# Design review: a nanobody against a Micrococcaceae HEAT repeat protein

The starting design was a nanobody (VHH) that could not be placed reliably on its target, a HEAT repeat domain-containing protein from Micrococcaceae (possibly a single domain of it). All structures and binding outcomes here were computed, and none was checked by experiment.

Target sequence: MDRHDWDVHLPEPHRPRPDAGPVPPAAVLAGLESEDWQVREAACRVAGGQGVTEAERALEGLLADPDPRVRSAAAHALGTVGRESAARVLHGLVMDPDSVLASAAEEALERIAERLGRPDLRPGTDY

Starting nanobody: QVQLVESGGGLVQAGDSLTLSCAASGRTSSVNIMGWFRQHPGKEREFVASIAWIGGITYYADSVKGRFTISRDDVKNMVYLQMNSLKPEDTAVYYCAAGRYPSRWDQAEFVDYWGQGTQVTVSS

Residues are numbered sequentially along each chain, not by an antibody scheme. Each trial changed the parent, meaning the best nanobody so far.

## Trial 1: S103N

On this prediction, S103N in CDR3 would make binding weaker. Asparagine offered a longer polar side chain than serine, but neither version had a dependable pose, so contacts could not explain the result.

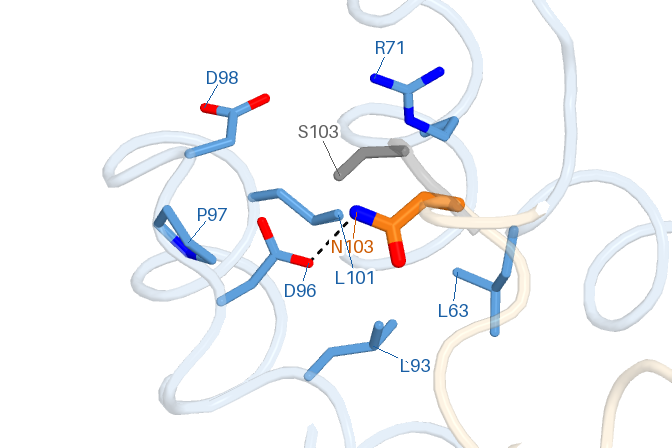
S103N, with the old side chain in gray, the new in orange, and target residues including L93, D96 and P97 in blue. Each close-up shows one of several predicted models, with close polar atoms joined by dashes; the description keeps to bonds found in a majority of the models.

## Trial 2: I54R, Y101R and S103K

I54R in CDR2 with Y101R and S103K in CDR3 was predicted to reduce affinity compared with the parent. Each change added positive charge, but the nanobody's placement stayed unresolved and no individual cause could be identified.

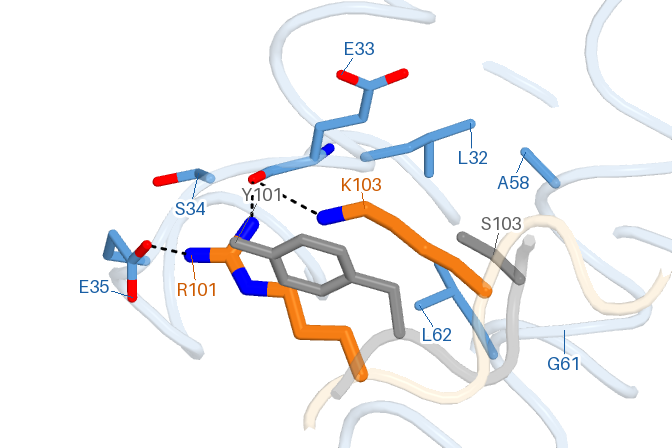
Y101R and S103K near target E33, E35 and L62, with the parent laid onto the variant's pose.

## Trial 3: I54F, Y59H and S103K

For the variant combining I54F and Y59H in CDR2 with S103K, the computed strength of binding shrank. Again there were no trustworthy contacts to interpret, and the starting design remained the parent.

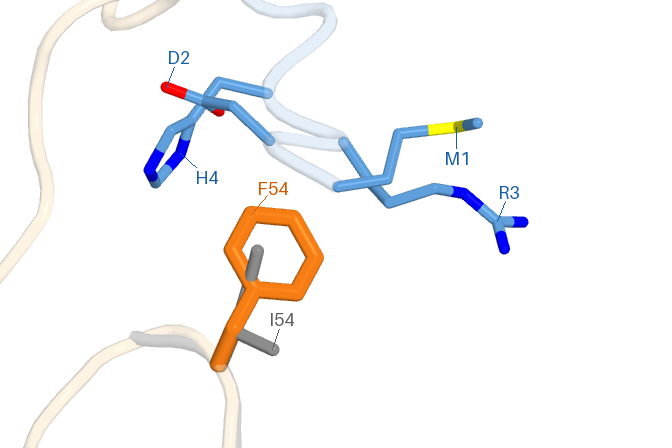
I54F near target M1, D2, R3 and H4, with the parent laid onto the variant's pose.

## Trial 4: P102I

With P102I in CDR3, binding was expected to be far better. A defined pose emerged, in which I102 rested against target A64 and L93 while its backbone hydrogen-bonded to target D96.

Isoleucine's branched hydrocarbon probably suited this nonpolar patch on the target's helices. Replacing proline also frees the backbone and restores its NH group, which may have helped the loop fit. This variant became the parent.

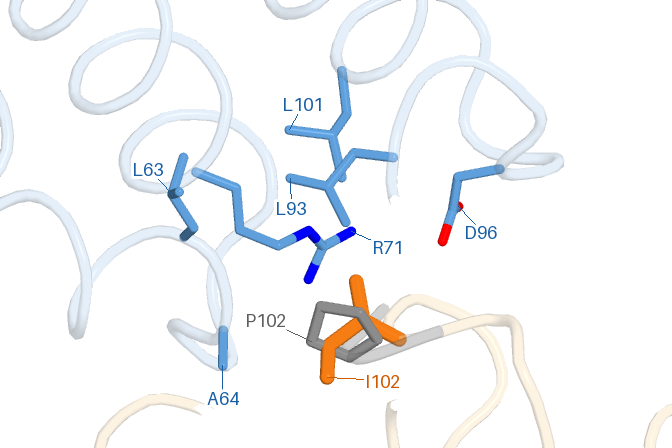
P102I among target L63, A64, L93 and D96.

## Trial 5: I54P

The prediction for I54P in CDR2 was weaker binding. Isoleucine had lain against target E60 and V89, whereas proline reached only V89. The compact ring probably covered less of the surface and may have constrained the loop. I54 was retained.

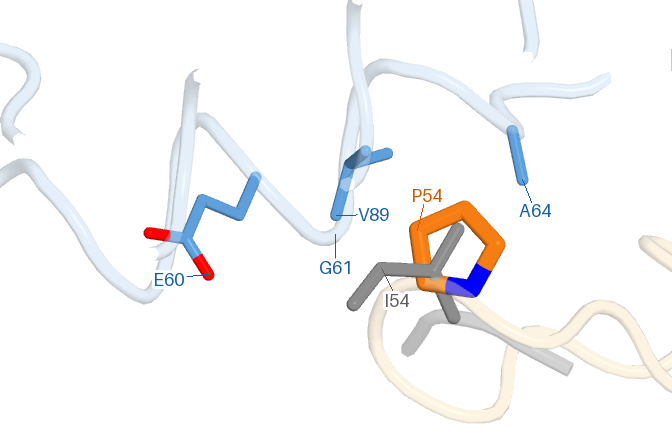
I54P beside target E60, G61, A64 and V89.

## Trial 6: Y101M, R104M and W105L

Together, Y101M, R104M and W105L in CDR3 were predicted to reduce affinity sharply. Y101 had leaned on target D96 and P97, while methionine met target M95 instead. R104 had contacted target P97 and W105 had grazed target P66 and R71, but neither replacement made a lasting contact. Binder I54 also lost target V89.

A looser hold around target P97 was a plausible cause, though the changes could not be judged separately. None was kept.

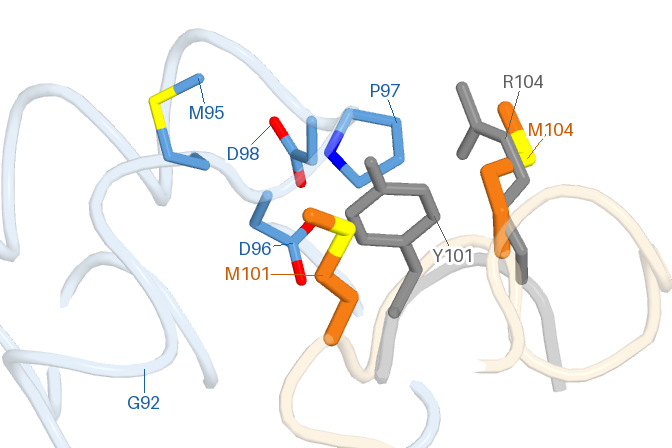
Y101M and R104M near target M95, D96 and P97.

## Trial 7: G55T, Y101F and S103N

For the variant with G55T in CDR2 and Y101F and S103N in CDR3, the modelled strength of binding grew. G55 had only brushed target G61, whereas threonine settled against target R57 and E60. Without the tyrosine hydroxyl, the ring at binder position 101 kept target D96 and exchanged P97 for G92 and M95. N103 hydrogen-bonded to target D96 as serine had, though without serine's backbone bond.

The pose also moved. In CDR1, R27 gained a salt bridge to target D126 and a hydrogen bond to the backbone of target Y127, and the S29 backbone bonded to target R88. Binder I57 and Y59 gave up contacts around target A64 and P66. The new CDR1 contacts may have outweighed those losses, but this trial isolated no single change. All three were carried into the new parent.

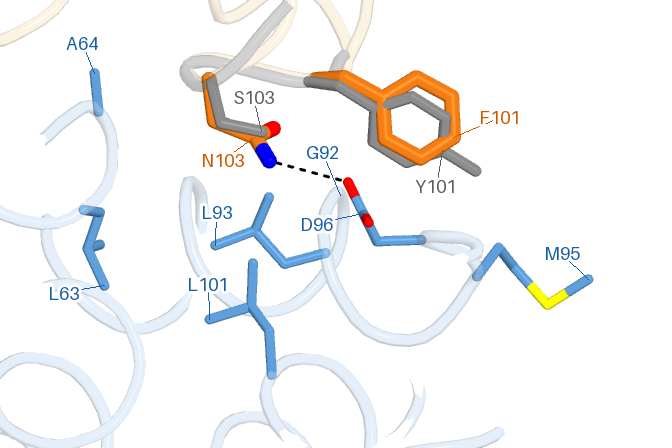
S103N and Y101F near target G92, M95 and D96, with the earlier design laid onto the variant's pose.

## Trial 8: F110Y

With F110Y in CDR3, binding was expected to be poorer. Either ring sat against target P97, but binder R27 lost its links to target D126 and Y127. The added hydroxyl found no target partner and may have nudged the pose, although local contacts did not explain the distant loss. F110 stayed.

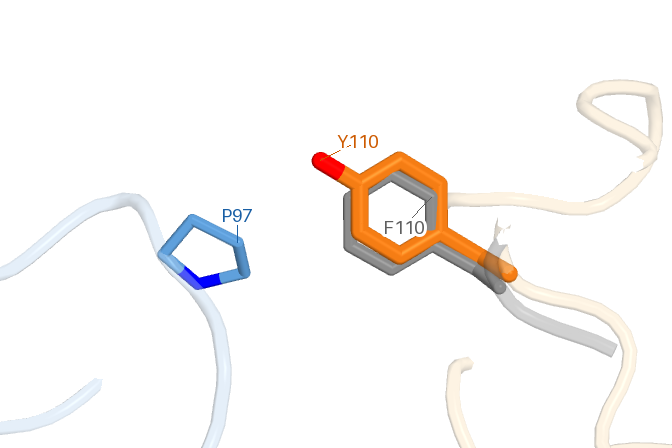
F110Y next to target P97.

## Trial 9: N103S

On this prediction, the reversion N103S would make binding far weaker. Asparagine had hydrogen-bonded to target D96, while the serine variant could not be placed with confidence, so N103 stayed. Since S103N had hurt the starting design, the amide's value apparently depended on the surrounding residues and pose.

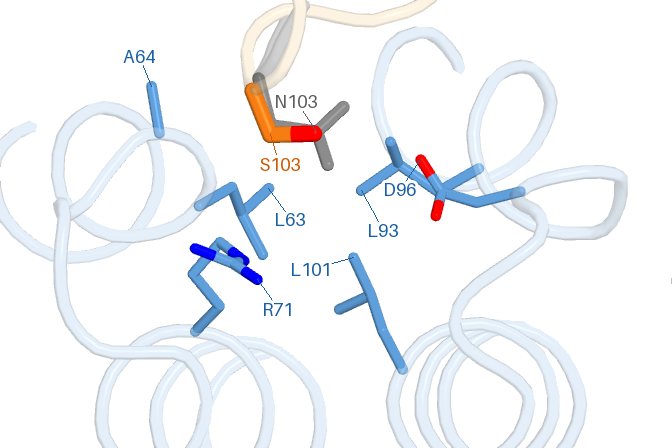
N103S near target R71, L93 and D96, with the variant laid onto the parent's pose.

## Trial 10: I54P, F101V and N103S

Compared with the parent, I54P, F101V and N103S together were predicted to reduce affinity greatly. P54 kept target V89 but lost R88, and V101 only skimmed the surface that phenylalanine had covered. Binder R27 let go of the target's C-terminal end, and the binder's V31 backbone lost target R88.

Binder T55 gained a backbone bond to target R57, while binder R104 met target P97 but came near the like-charged target R71. S103 still bonded to target D96, so serine did not always prevent a defined pose. The parent was kept.

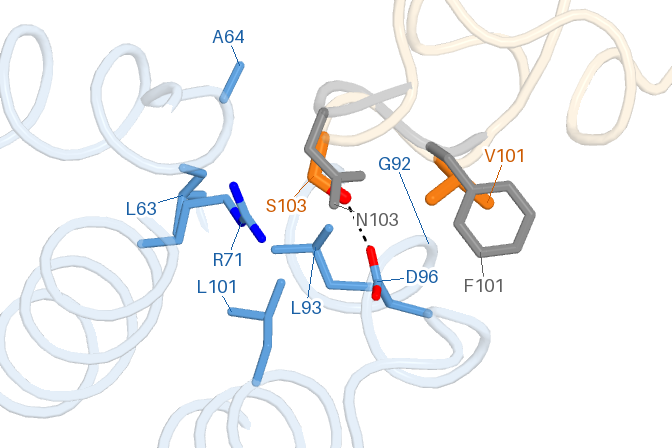
N103S and F101V near target G92, L93 and D96.

## Trial 11: F101V

For F101V alone, the computed strength of binding fell steeply. Phenylalanine had spanned target G92, M95 and D96, and with valine no reliable pose remained. A short, branched side chain probably could not replace the broad ring, so F101 stayed.

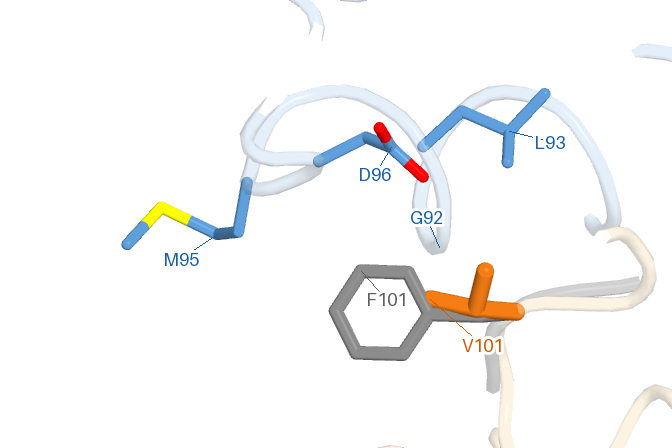
F101V near target G92, L93, M95 and D96, with the variant laid onto the parent's pose.

## Trial 12: A52T

With A52T in CDR2, binding was expected to be far poorer. Alanine had made no consistent target contact, yet threonine left the pose uncertain. Contacts did not explain this, though the extra bulk may have disturbed the loop's shape. The change was dropped.

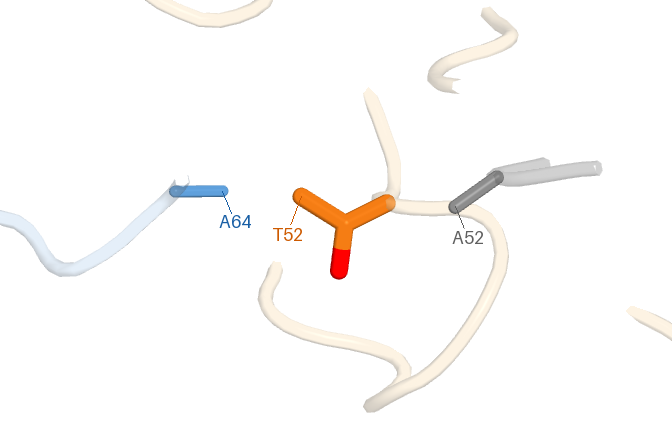
A52T shown with target A64.

## Trial 13: T55G

The prediction for the reversion T55G was much weaker binding. Threonine had pressed against target R57 and E60, whereas glycine scarcely reached R57. Binder S29, V31 and N32 also lost hydrogen bonds to target R88. Threonine, which was retained, probably steadied the pose through both its contacts and its less flexible backbone.

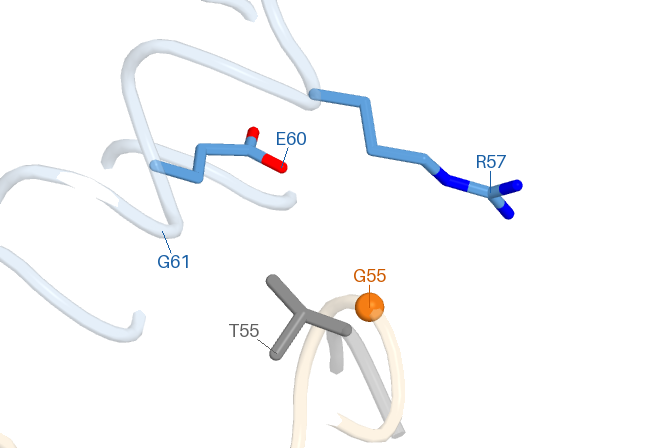
T55G beside target R57, E60 and G61.

## Trial 14: S29Y

S29Y in CDR1 was predicted to lower affinity substantially. Tyrosine lay against target Y127, but this position's backbone bond to target R88 disappeared. Binder R27 lost target D126 and Y127, and binder N32 lost its bond to the backbone of target R88. The large ring seemed to displace a polar network worth more than its packing, and it was not kept.

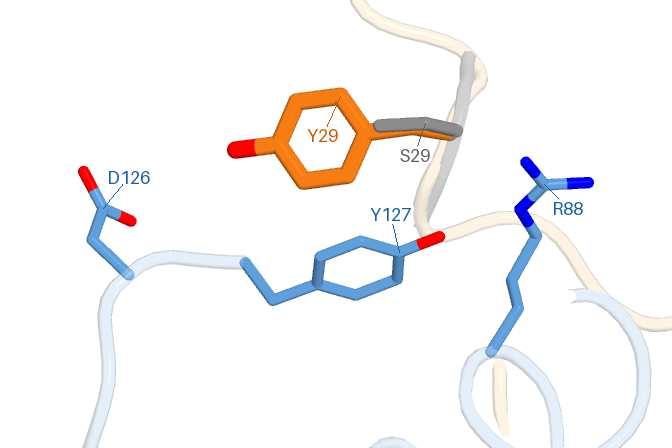
S29Y among target R88, D126 and Y127.

## Trial 15: W53L

For W53L in CDR2, the modelled strength of binding dropped sharply. Tryptophan had touched target R88 only lightly, and leucine made no persistent contact. The backbones of binder S29 and V31 lost target R88, and binder R27 lost its bond to target Y127. W53 may have supported CDR1 indirectly, and it stayed.

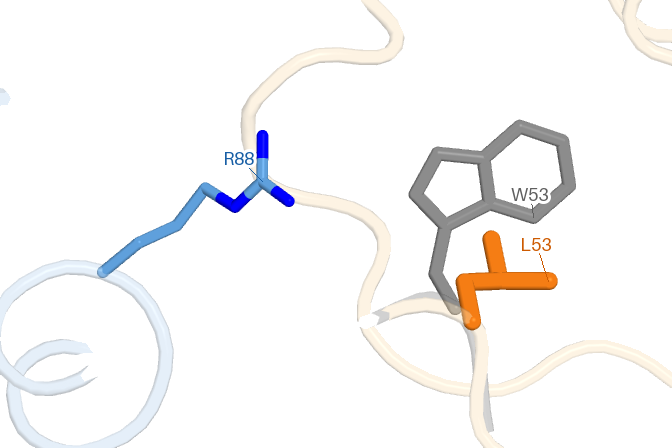
W53L next to target R88.

## The resulting design and what the target wants

The best design came from trial 7 and carried G55T, Y101F, P102I and S103N. It was predicted to bind far better than the start, with moderate confidence in its interface.

Final nanobody: QVQLVESGGGLVQAGDSLTLSCAASGRTSSVNIMGWFRQHPGKEREFVASIAWITGITYYADSVKGRFTISRDDVKNMVYLQMNSLKPEDTAVYYCAAGRFINRWDQAEFVDYWGQGTQVTVSS

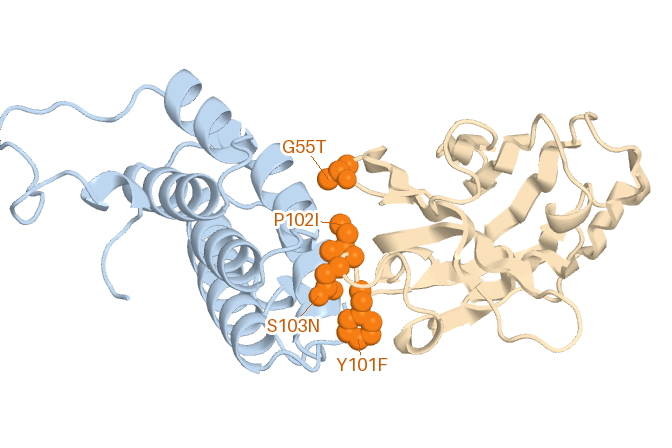
The final complex, with the target in pale blue, the binder in pale orange and side chains that differ from the start as orange spheres.

In CDR3, the predictions favored a branched hydrophobic I102, which finally sat against target L63 and V89, and an aromatic F101 across target G92, M95 and D96. Target D96 also took a hydrogen bond from binder N103 and a salt bridge from binder R104, while binder F110 covered target P97.

In CDR2, they favored I54 against target R88 and V89, and T55 against target R57 and E60. CDR1 supplied polar contacts: N32 and the backbones of T28, S29 and V31 held target R88, and positively charged R27 paired with target D126.

In the binder, the predictions disfavored proline at 54 or 102, glycine at 55, valine at 101, tyrosine at 29 or 110 and, in the final setting, serine at 103. They also favored keeping A52 small and W53 large and aromatic, although neither made much direct contact with the target.